The target was a DUF3077 domain-containing protein, possibly just one domain of it. Its binding site lay on helices that presented a hydrophobic patch alongside several charged side chains. The binder was a nanobody (VHH) that reached this surface with its CDR2 and CDR3 loops.

Target sequence: MSPHSLAVSAIEASIETMLLPGSGPVEDAKAETLVVAYFSLLAIDSNEFKHYCERIRRIAERRKEAA

Starting nanobody: QVQLVESGGGLVQAGDSLRLSCAASGRTSGTYSMGWFRQALGKEREFVAVILSSIPFTYYTDSVKGRFTISRDNAKNTVYLQMNSLKPEDTAVYYCARPAGGIQLSLVFPDGPDYWGQGTQVTVSS

Residues are numbered sequentially along each chain, without an antibody numbering scheme. All the structures and binding effects described here were computed, and none was measured.

At the outset, CDR2 residues Ile55, Phe57 and Tyr59 covered the target's Thr33, Val36, Phe39 and Phe49. CDR3 made backbone hydrogen bonds to target Glu32, gathered side chains around target Cys53 and Arg57, and formed a salt bridge to that arginine through Asp111.

The first mutation, I103V in CDR3, was predicted to be harmless, with no real gain. Ile103 had touched the target's Asp28, Ile56, Arg57 and Ala60, whereas the shorter valine reached only Asp28. The extra contacts apparently contributed little. The starting nanobody remained the best design so far.

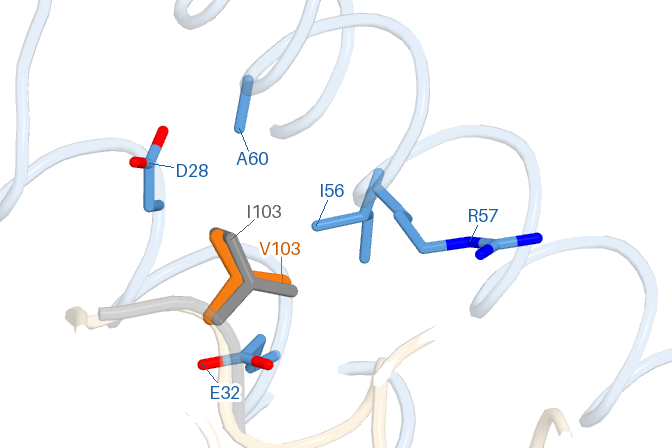
I103V near target Asp28, Ile56, Arg57 and Ala60, with the old side chain gray, the new one orange and target residues blue. In every panel, a dashed line is a polar contact in that particular model; the text goes by what most predictions agree on, which may be fewer bonds.

The CDR3 mutant F109R was predicted to bind far worse. Phe109 had rested against the target's Cys53, Glu54 and Arg57. Arginine formed a salt bridge with Glu54, but left Cys53 and brought a positive charge close to Arg57. Lost packing and repulsion probably outweighed the new ion pair.

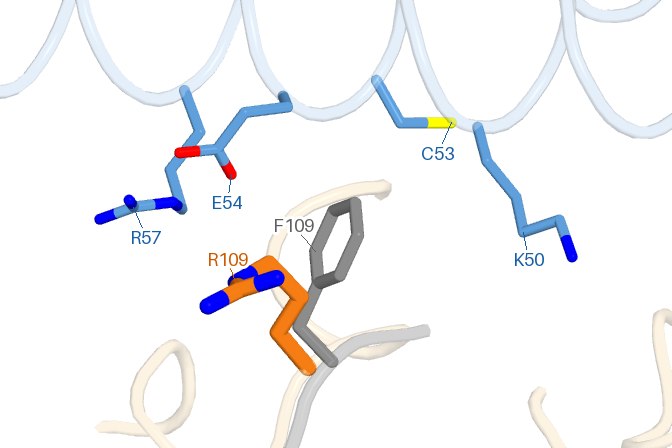
F109R beside target Cys53, Glu54 and Arg57.

In CDR2, Y59S underperformed badly in silico. The tyrosine had leaned on the target's Phe39 and Phe49, while serine only grazed Phe39. A side chain so small presumably left this aromatic surface uncovered.

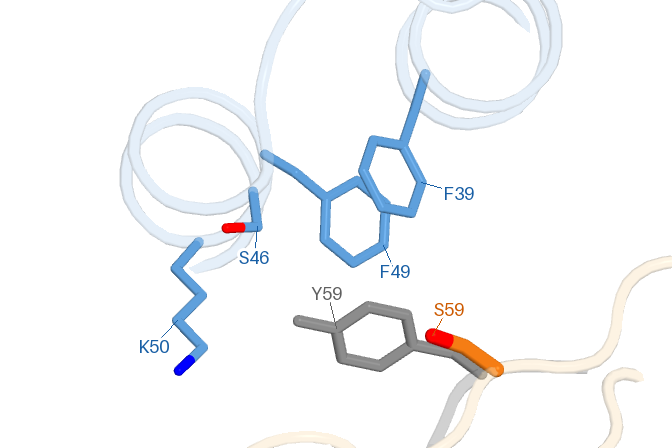
Y59S with target Phe39, Ser46, Phe49 and Lys50.

Nearby, F57H was predicted to be severely damaging. Phe57 had nestled among the target's Val36, Phe39 and Phe49. The mutant could not be placed reliably on the target, so its contacts were unknown, but a polar imidazole was plausibly a poor match for those hydrophobic neighbours.

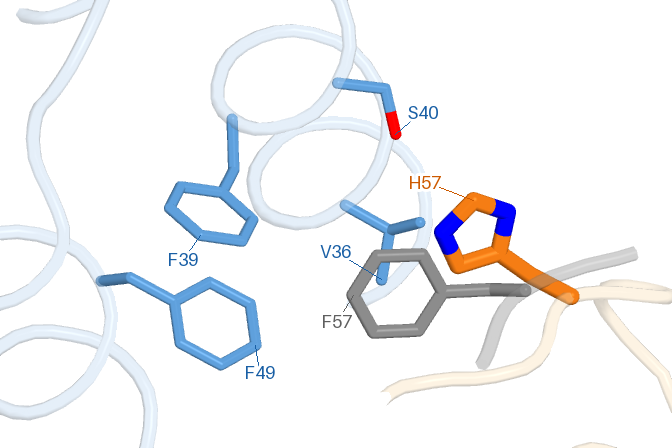
F57H with target Val36, Phe39 and Phe49.

Q104F, in CDR3, was predicted to bind much worse. The backbone hydrogen bond to target Glu32 survived, but contacts shifted elsewhere. Although some were gained, binder residues Ile103, Leu105 and Val108 lost touch with target Arg57, Phe49 and Cys53, respectively. The bulky ring may have changed how the loop sat.

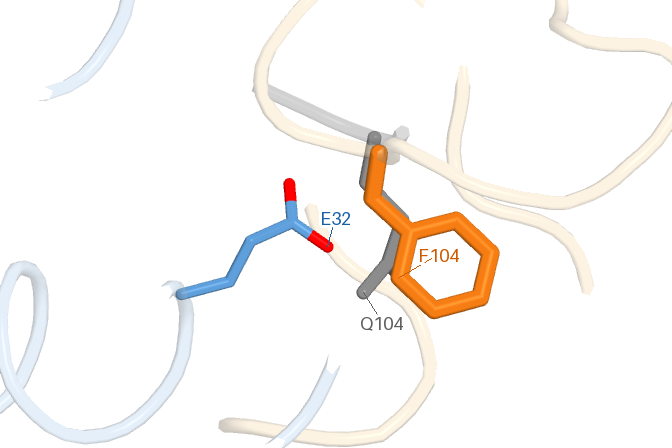
Q104F next to target Glu32.

The F57L mutant underperformed in silico. Leucine met the same target residues as phenylalanine, Val36, Phe39 and Phe49, so the identity of its partners did not explain the loss. A broad, flat ring may have fitted them more closely than a branched chain.

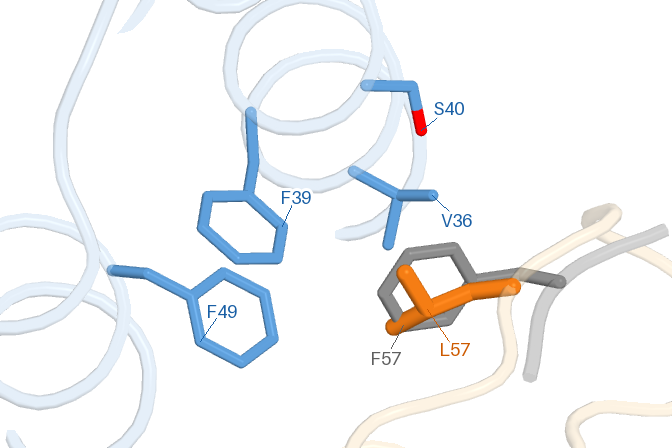
F57L among target Val36, Phe39 and Phe49.

G112Q, in CDR3, was predicted to be harmful. Glycine had scarcely reached target Arg57, whereas glutamine lay against it and hydrogen-bonded to target Glu61. However, the binder's Ile103 and Ser106 both lost contact with Arg57, suggesting that the new interactions came at the expense of the existing fit.

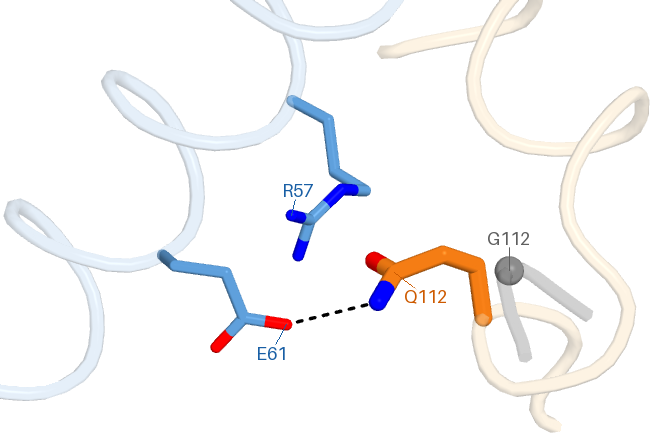
G112Q with target Arg57 and Glu61.

With F57R, the nanobody was predicted to bind far worse, and no dependable model of the complex emerged. Replacing the ring that covered target Val36, Phe39 and Phe49 with a charged group was probably costly, since charges are hard to strip of water without a partner.

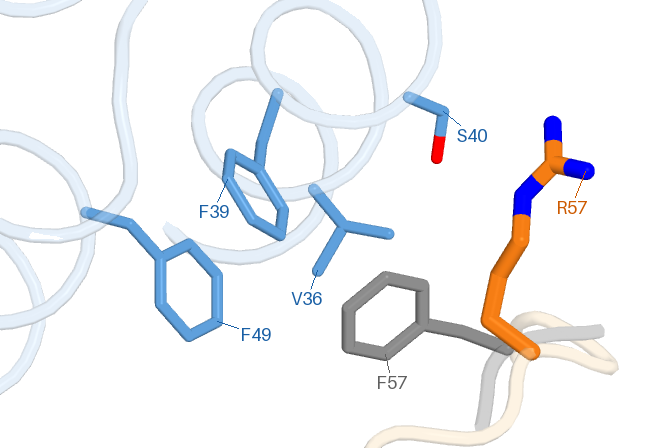
F57R with target Val36, Phe39 and Phe49.

The CDR3 mutant S106I outperformed the starting design in silico. Both serine and isoleucine contacted target Arg57, but isoleucine offered more nonpolar surface, which may have suited the arginine's hydrocarbon stem. Elsewhere, binder Leu105 reached target Val35 and binder Asp114 formed a salt bridge with target Lys64, while binder Ile103 let go of target Ile56 and Arg57. The benefit could therefore have been partly indirect. This mutant became the best design so far, and Ile106 was carried forward.

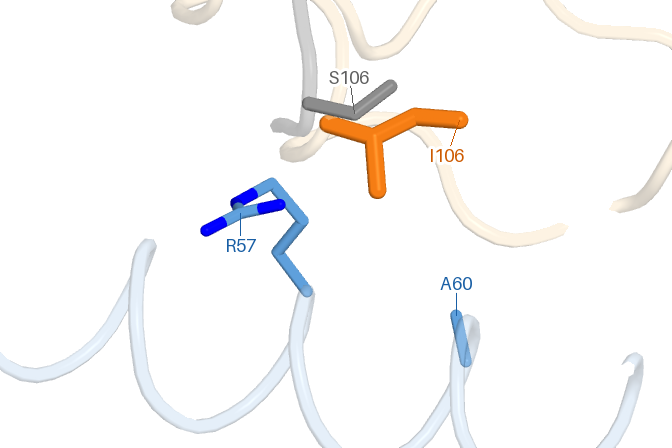
S106I beside target Arg57 and Ala60.

On that background, Y59V was predicted to be very harmful. Valine kept the tyrosine's contact with target Phe39 but missed Phe49, and the recently gained contacts with target Val35 and Lys64 disappeared. Together with Y59S, this suggested that the position needed enough reach to cover both rings.

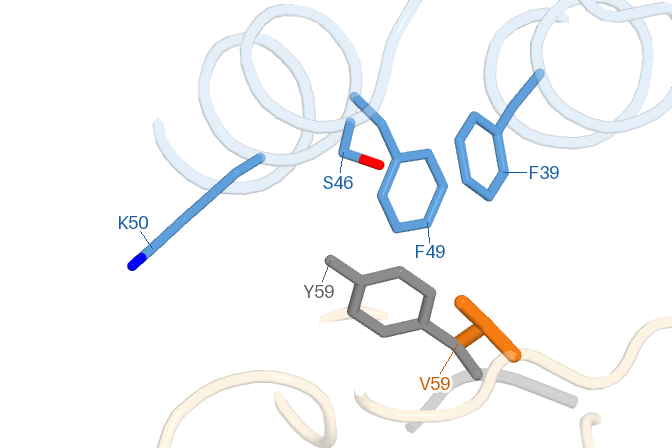
Y59V near target Phe39 and Phe49.

I106F underperformed the best design so far by a wide margin in silico. Phenylalanine still lay against target Arg57, but neighbouring CDR3 residues lost contacts with target Val35, Cys53 and Ala60. The ring was probably too large or the wrong shape for a space that accepted isoleucine.

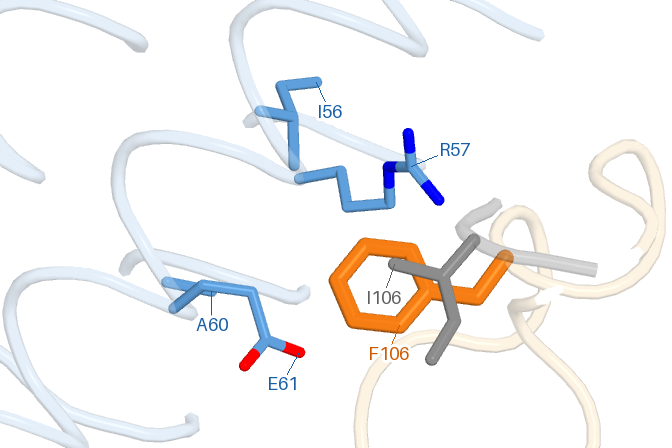
I106F with target Ile56, Arg57, Ala60 and Glu61.

F57R, now combined with Ile106, was again predicted to be highly damaging. As before, the mutant had no trustworthy binding position. The improvement in CDR3 evidently could not compensate for a charge in place of the ring on target Val36, Phe39 and Phe49.

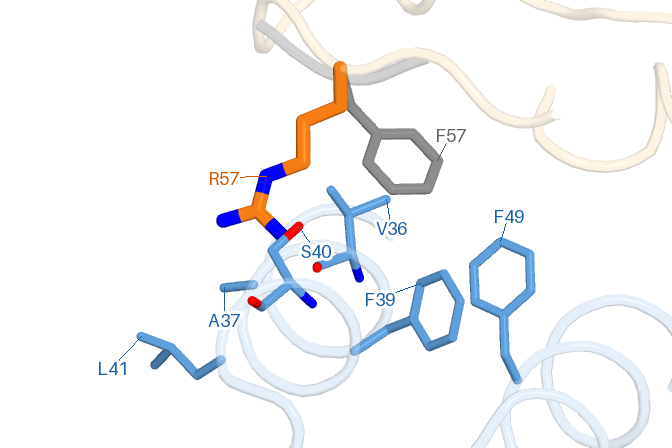
F57R laid onto the earlier design's pose, near target Val36, Phe39 and Phe49.

The F109Y mutant was predicted to bind far worse. Tyrosine preserved the packing against target Cys53, Glu54 and Arg57 and added hydrogen bonding to the target backbone at Lys50 and Glu54. These contacts did not account for the result, although the cost of burying a hydroxyl was one possibility.

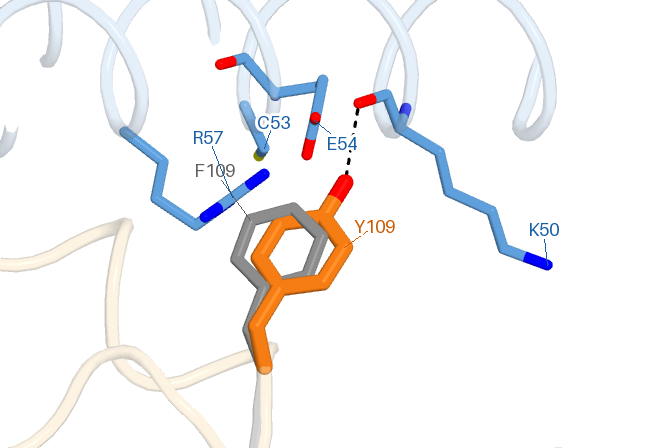
F109Y with target Lys50, Cys53, Glu54 and Arg57.

Y59F was predicted to be tolerated, leaving binding about the same. Phenylalanine still covered target Phe39 and Phe49 and also touched Lys50. Set against the serine and valine mutants, this implied that the ring mattered and the hydroxyl was dispensable. Tyr59 stayed in the design.

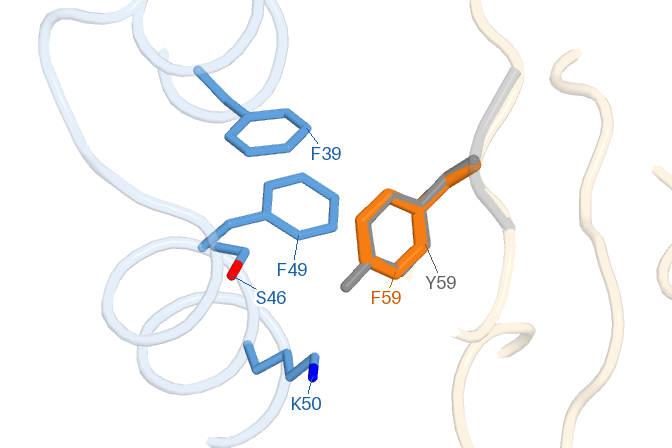
Y59F beside target Phe39, Phe49 and Lys50.

In CDR3, L105I underperformed in silico. Leucine had contacted the target's Glu32, Val35, Val36 and Cys53. Isoleucine kept the backbone hydrogen bond to Glu32 but lost both valines, and the salt bridge to target Lys64 also went. Branching closer to the backbone seemed to fit less well, even at equal size.

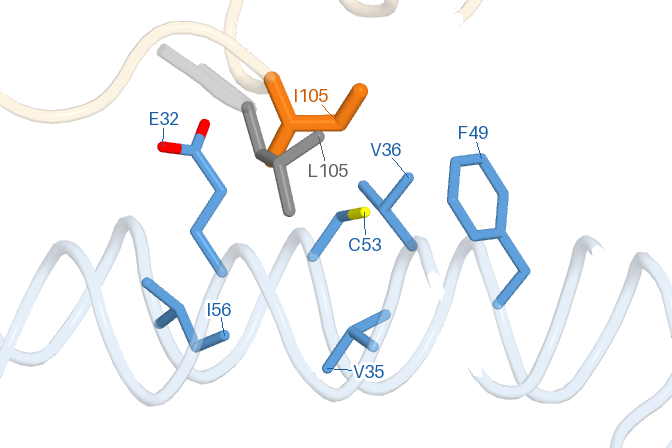
L105I among target Glu32, Val35, Val36 and Cys53.

P99D, near the start of CDR3, was predicted to be harmful. Neither proline nor aspartate made lasting contact with the target, so direct interactions offered no explanation. Proline restricts the backbone and may have helped to hold the loop in shape.

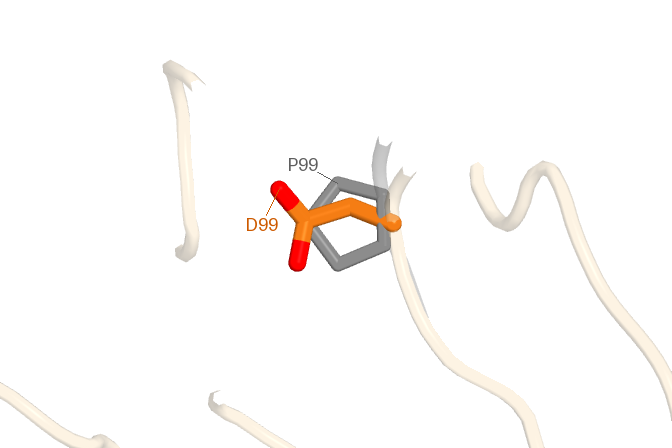
P99D, with no target residue close enough to be drawn.

The CDR3 mutation G102N was predicted to be advantageous. Glycine had merely brushed target Glu32, whereas asparagine settled against target Pro25 and Asp28 and hydrogen-bonded to the latter. Its amide appeared to extend the interface without costing contacts elsewhere, and the mutation was kept.

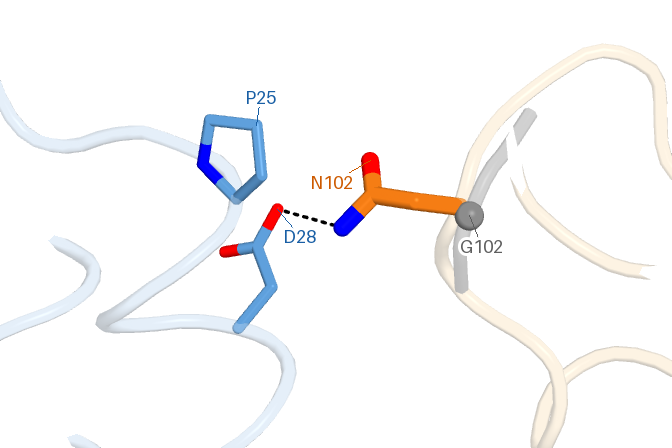
G102N with target Pro25 and Asp28.

The best design overall was S106I/G102N. It was predicted to bind better than the starting nanobody, and its interface was modelled with confidence.

Final nanobody: QVQLVESGGGLVQAGDSLRLSCAASGRTSGTYSMGWFRQALGKEREFVAVILSSIPFTYYTDSVKGRFTISRDNAKNTVYLQMNSLKPEDTAVYYCARPAGNIQLILVFPDGPDYWGQGTQVTVSS

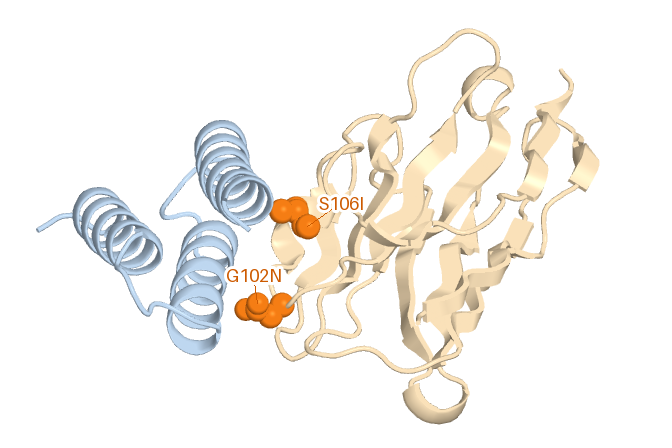
The whole final complex, with the target pale blue, the binder pale orange and the side chains changed by S106I/G102N as orange spheres.

Taken together, the predictions favored a binder that covered the target's Val36, Phe39 and Phe49 with aromatic rings from CDR2: phenylalanine at position 57, and tyrosine or phenylalanine at 59. In CDR3, they favored Leu105 against target Val35 and Val36, the medium-sized hydrophobic Ile106 against target Arg57, and an unsubstituted Phe109 ring over target Cys53, Glu54 and Arg57. Polar contacts completed the interface, pairing binder Asn102 with target Asp28, the backbone of binder Gln104 and Leu105 with target Glu32, and binder Asp111 and Asp114 with target Arg57 and Lys64. Binder position 103 accepted either isoleucine or valine.

The predictions argued against polar or charged replacements at binder positions 57 and 109, leucine at 57, short side chains at 59, phenylalanine at 104 or 106, and isoleucine at 105. They also preferred the binder's Pro99 to aspartate and its Gly112 to glutamine. An added hydrogen bond or salt bridge was not enough by itself, and the favored designs kept the aromatic residues of the interface in place while building around them.